Q: The target is the ribonuclease P protein component from Ignavibacterium: MKLFSLSKYERIKEKKNIQLLIQDGSSVFSSKNSLKAIYLIQDSNEPGVKIAVGISRKAGKAVWRNKLKRIIRDAYRLNKNPLVKSAQQKNKQVLILFTSYSYNEQNNKKLHFNEIAEEVKSLLNKIEKRILGKSKGNQQSIR

The starting design is a 64-residue minibinder: DVEKIDYLIFSPESGGIAYQNGKKEKLSKEEAEALFEEIKKTKNFEILEMDADGETEYIVIRIQ

Structure prediction before any mutation:
């Protein structure tokens, strides 16, 4: 299996979609609180998942931040299928912004793919549960 | 005005969108860059850096 960049259909490119995430999105944290995702689930006739990865400039130097972004994207690509299938089955478009939370260069100078991938997977699982409606009423209001 | 901004989405190549006082405002490239430089002088914002294959985009959010 080859590691690839995300396709253009898997990336959030429009500022309008980023704006929607900031205004209407919900937050979820990975199992160890190392990462955070802001996500939005909407009814759509073009169901699927689009992601962005944004890392705080204060989290580390540029080389470190760029490597973390790449690892998060790769982890997403390897673990995305259950979420994508659930979004399609439920006619939802899911927007996700991944970012670091407690994870930074000062406390994690070396980046370990498997640890980060488990954190990404935990975020995807939490978002999928929201699509599938296991929690009563949660999908309609998080106010 | 930096004090009125809730968030800014900024692309150096194309400008930005600022949200302030309940209103969205589309900013030119020059306006967004000037605002971004003023924001960097403060500690009231989180600046997230994204990149999309050769283009950098910033999400600037006021810290609550």
């Amino acid at each position: 299996m080859k590691l690839f960049s995300l396709s253009k259909y898997e990336r959030i490119k429009e500022k309008k979609n980023i704006q929607l995430l900031i205004q209407d999105g919900s937050s979820v944290f990975s199992s160890k609180n190392s990462l955070k995702a802001i996500y939005l689930i909407q009814d759509s006739n073009e169901p699927g998942v689009k992601i962005a990865v944004g890392i705080s400039r204060k989290a580390g130097k540029a080389v470190w931040r760029n490597k973390l972004k790449r690892i998060i994207r790769d982890a997403y690509r390897l673990n995305k299928n259950p979420l994508v299938k659930s979004a399609q089955q439920k006619n939802k478009q899911v927007l996700i912004l991944f970012t670091s939370y407690s994870y930074n260069e000062q406390n994690n100078k070396k980046l370990h793919f498997n640890e980060i991938a488990e954190e990404v997977k935990s975020l995807l699982n939490k978002i999928e549960k929201r699509i599938l409606g296991k929690s009563k009423g949660n999908q309609q209001s998080i106010r | 005005d930096v004090e009125k901004i809730d968030y800014l989405i900024f692309s150096p190549e194309s400008g930005g969108i600022a949200y302030q006082n309940g209103k969205k405002e589309k900013l030119s490239k020059e306006e967004a860059e000037a605002l971004f430089e003023e924001i960097k002088k403060t500690k009231n914002f989180e600046i997230l850096e994204m990149d999309a294959d050769g283009e950098t985009e910033y999400i600037v959010i006021r810290i609550q």

How does it sit?

A: Everything here, structures and outcomes alike, is predicted rather than measured, and real binding may differ. The binder's fourth strand pairs with the target backbone at I55 and R57, and its E49 and D51 reach the target's basic R57, R65, K69 and R73. Binder Y7 and I9 on the first strand, with I59 on the fifth, cover a target helix carrying K15, I18, Q19, I22 and Q23. This design is our initial reference.

Q: What do the mutations I9→V and M50→Q do?

A: They are computed to be unfavorable. The shorter valine keeps target K15 and I18 but loses Q19 and I22, while glutamine on the fourth strand only grazes target I18, where methionine rests. Either loss of packing could be responsible.

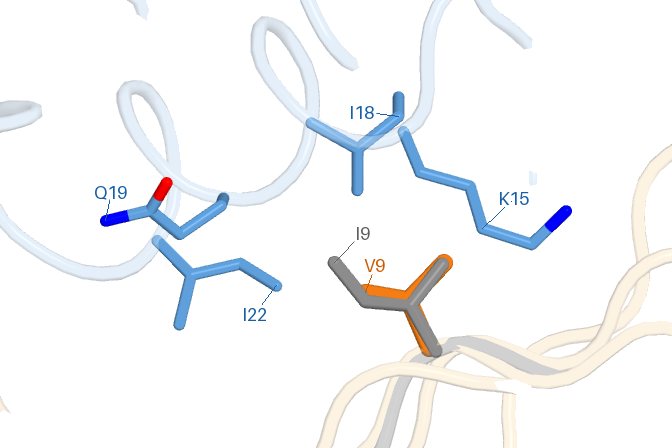
I9→V beside target K15, I18, Q19 and I22, with the old side chain gray, the new one orange and target residues blue. Only one of the repeated predictions is pictured each time, with dashes for its possible hydrogen bonds; the text counts only contacts that most of the models share.

Q: How about Y7→T, E49→Y and D53→Q?

A: This variant is computed to be strongly unfavorable and cannot be placed reliably. It removes a ring lying against the target helix and acids that pair with target R57, R65, K69 and R11, probably weakening several anchors at once.

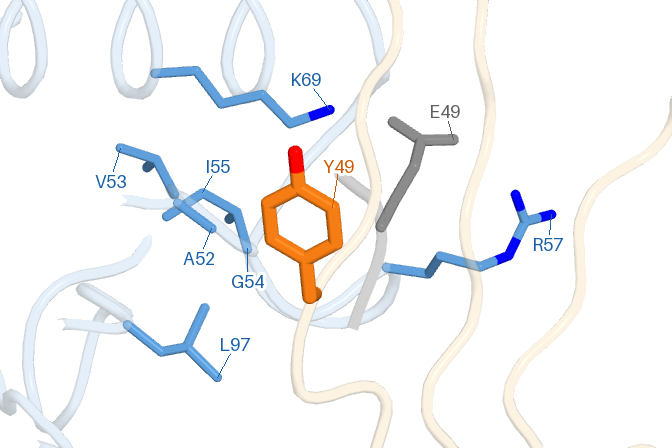
E49→Y laid onto the reference pose, near target I55, R57 and K69.

Q: And S11→Y with L48→E?

A: The pair is also computed to be very unfavorable, with no dependable binding position. In the reference, binder S11 hydrogen-bonds to target K15, and binder L48 lies against target G54 and S56. Burying a charge there may be costly, though tyrosine's bulk could matter too.

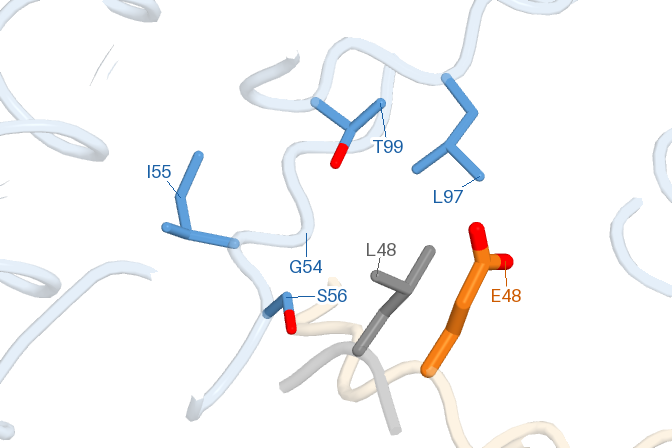
L48→E beside target G54, I55 and S56.

Q: What happens with G15→I, E46→R and D51→Q?

A: The computed effect is strongly unfavorable. Binder position 46 loses its hydrogen bond to target S56, and position 51 its salt bridges to target K69 and R73. Position 15 hardly reaches the target either way. Shedding acids plausibly suits this basic surface poorly.

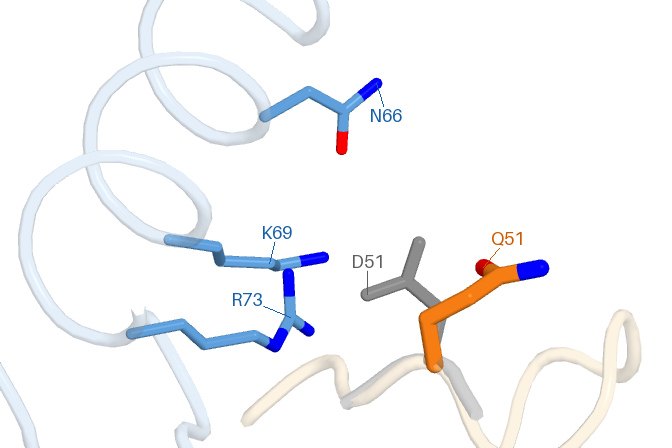
D51→Q near target N66, K69 and R73.

Q: What of L48→F, E57→R and I59→V?

A: Together they are computed to be about neutral, so the reference stays. Phenylalanine lies on target I55 and S56. Arginine trades a salt bridge with target K15 for a hydrogen bond to the target's K13 backbone, bringing like charges close. Valine keeps target I22 but loses I18 and L97. Gains and losses may cancel.

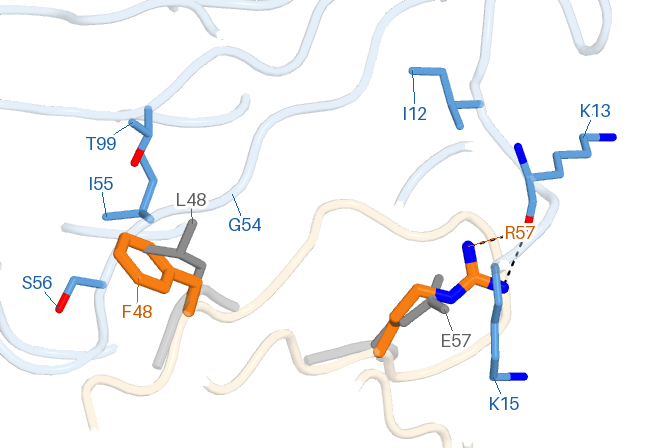
L48→F and E57→R with target K13, K15, I55 and S56.

Q: How do G15→E and L48→H fare?

A: They are computed to be unfavorable. Histidine keeps target S56 but loses G54, perhaps fitting less well than the nonpolar leucine. The new glutamate merely brushes target K15, whose salt bridge with binder E57 disappears.

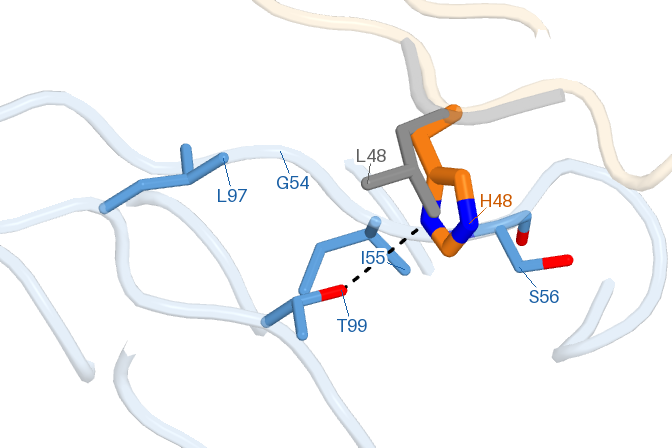
L48→H beside target G54, I55 and S56.

Q: And I9→V, S14→F and I17→K?

A: That combination is computed to be highly unfavorable. All three positions, on the first two strands, lose their hold on target K15, and valine also leaves target I18 and I22. The added lysine may repel target K15, but its effect is not isolated.

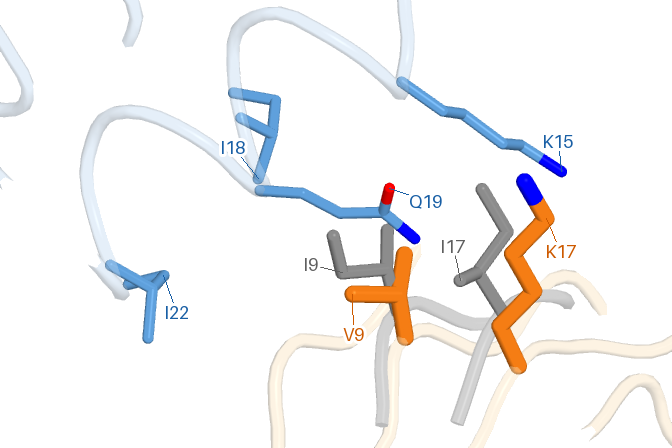
I9→V and I17→K facing target K15, I18, Q19 and I22.

Q: What about D51→Q with Y58→E?

A: The outcome is computed to be strongly unfavorable, and the binder's placement becomes uncertain. The mutations remove the acid that pairs with target K69 and R73 and the ring that rests on target R57. Both variants containing D51→Q do badly, suggesting that this aspartate is useful.

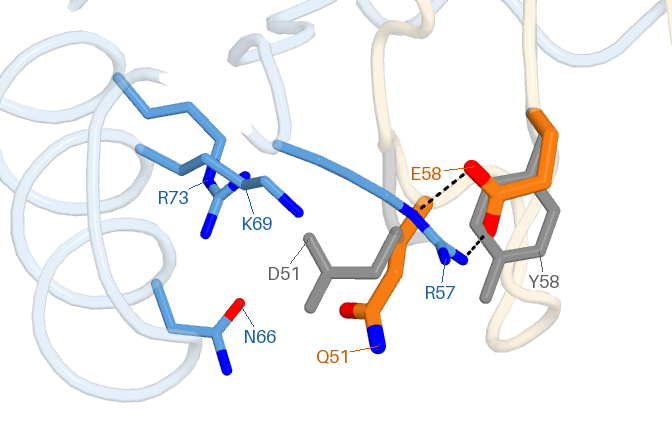
D51→Q and Y58→E near target R57, K69 and R73.

Q: What comes of Y7→G and L48→F?

A: They are computed to be very unfavorable. Phenylalanine spreads over target G54, I55, S56 and T99, but glycine gives up tyrosine's packing and its hydrogen bonds to target Q19 and Q23. Salt bridges to target R57 and K15 also vanish. Since L48→F appears in a neutral variant, losing tyrosine is the likelier cause.

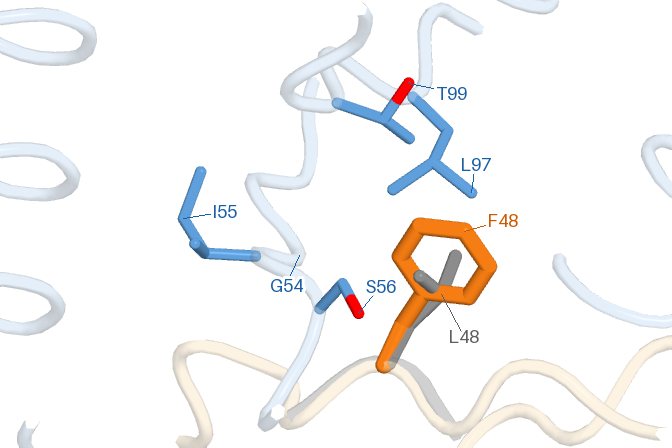
L48→F with target G54, I55, S56 and T99.

Q: And E46→F with M50→V?

A: This pair is computed to be unfavorable. Phenylalanine replaces a hydrogen bond to target S56 with packing, and valine contacts target G54 and L97 instead of I18. The new contacts apparently fail to repay the old.

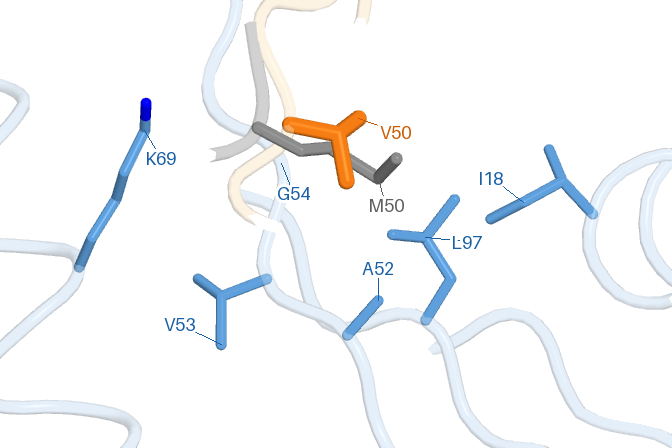
M50→V among target I18, G54 and L97.

Q: How about E49→D, M50→F and Y58→A?

A: The computed result is unfavorable. Aspartate preserves the strand pairing and salt bridges to target R57 and R65, but target K69 loses both its acidic partners. Phenylalanine reaches target I18 and A52, while alanine leaves target R57. Shortening binder positions 49 and 58 may be the cost.

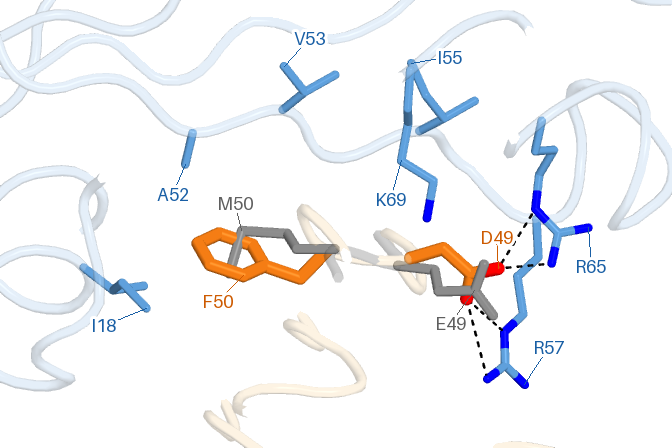
E49→D and M50→F with target I18, A52, R57, R65 and K69.

Q: What do L48→Y and D51→E change?

A: They are computed to be roughly neutral and are not kept. Tyrosine covers target G54, I55 and S56. The longer acid loses the salt bridges to target K69 and R73, but new ones may compensate, from binder E46 to target K58 and binder D53 to target K13.

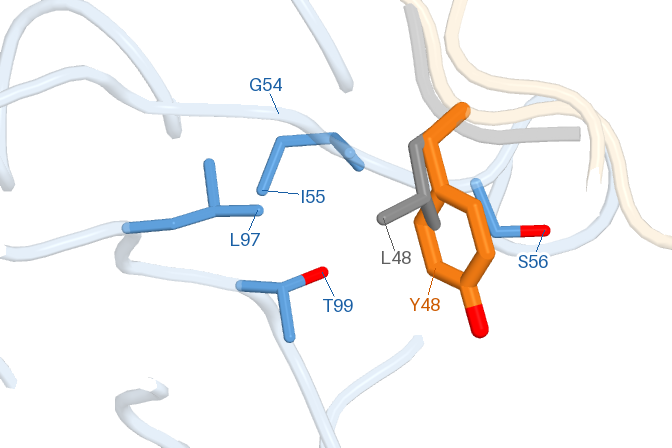
L48→Y beside target G54, I55 and S56.

Q: And D6→K with E57→L?

A: This variant is computed to be favorable and becomes the reference. Leucine on the fifth strand replaces the salt bridge to target K15 with packing, plausibly against lysine's hydrocarbon stem. Binder M50 gains target A52, and binder I61 gains target I22, though binder I47 stops packing against target R57. Position 6 makes no lasting contact before or after, but its contribution cannot be excluded.

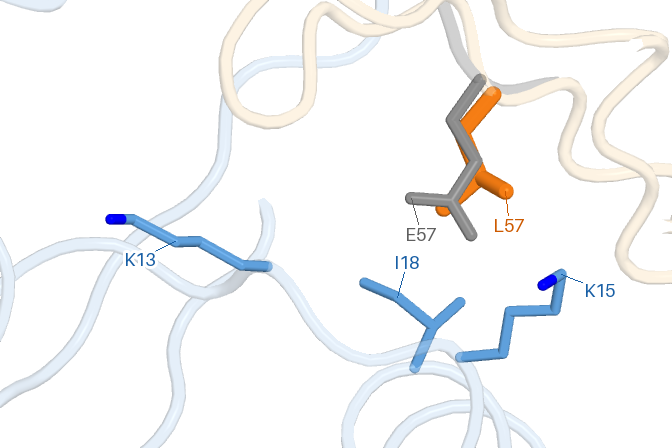
E57→L near target K13, K15 and I18.

Q: What about M50→L and E55→K?

A: Against the new reference, they are computed to be unfavorable. Leucine contacts target V53, G54 and L97 in place of I18 and A52, and binder I59 loses target L97. Binder position 55 stays off the interface. Methionine may fit better, or the charge reversal may hurt at a distance.

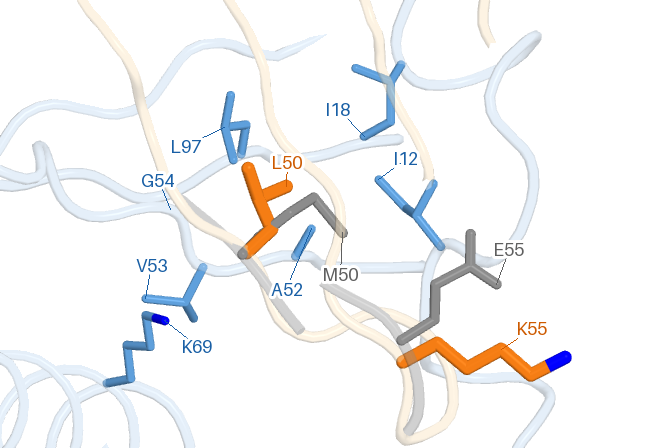
M50→L and E55→K with target I18, A52, V53, G54 and L97.

Q: How do Y19→K, K24→I and K40→E fare?

A: The trio is computed to be favorable and is carried into the reference. Glutamate on the binder's helix forms a salt bridge with target R57, where lysine has no stable contact, although binder E49 loses its bridge to target K69. Binder positions 19 and 24 only skim the target helix before and after. The new charge pair is a plausible explanation, though not an isolated one.

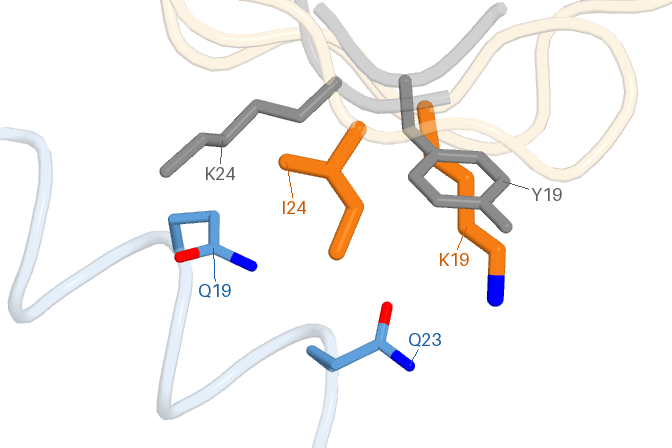
K24→I and Y19→K near target Q19 and Q23.

Q: And S11→Q, I17→V and E40→L?

A: These are computed to be strongly unfavorable. Leucine cannot keep the salt bridge to target R57, valine loses packing against target K15 and Q19, and binder D51 loses its bridge to target R73. Binder position 11 remains marginal. Lost charge pairing and lost packing probably both contribute.

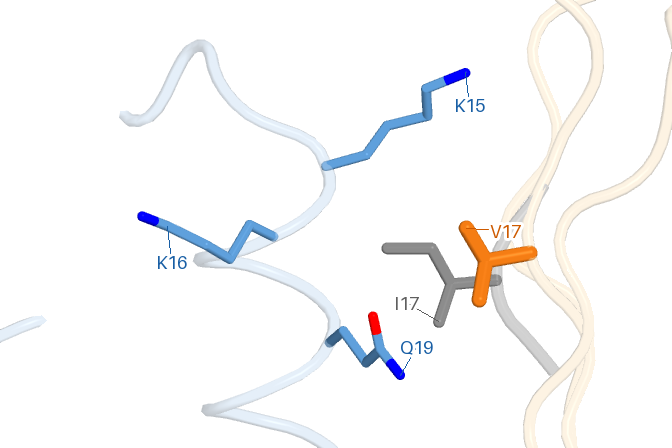
I17→V near target K15, K16 and Q19.

Q: Which design comes out best overall?

A: The one carrying D6→K, Y19→K, K24→I, K40→E and E57→L is computed to be far more favorable than the start, with a confidently predicted interface. Its sequence is: DVEKIKYLIFSPESGGIAKQNGKIEKLSKEEAEALFEEIEKTKNFEILEMDADGETLYIVIRIQ

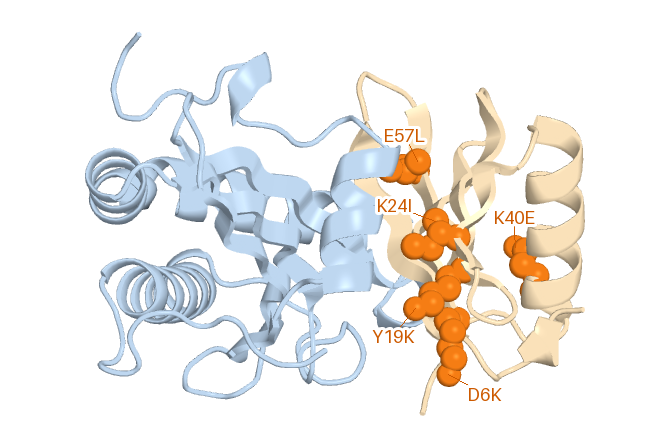
The final complex, with the target pale blue, the binder pale orange and side chains that differ from the start as orange spheres.

Q: What does this target want from a binder?

A: The predictions favor a strand paired with target I55, supported by acids at binder positions 40, 49 and 51 facing target R57, R65, K69 and R73, and by binder E46 hydrogen-bonding to target S56. Over the target helix, they favor the binder's aromatic Y7 and nonpolar I9, I17, M50, L57 and I59. Binder position 48 appears to accept leucine, phenylalanine or tyrosine, whereas variants with glutamate or histidine there fare worse.

Because the mutations come in groups, each positional preference is an inference. On that basis, the predictions argue against shrinking binder positions 7, 9, 17 or 58, replacing binder M50, or removing the acids that face the target's basic patch.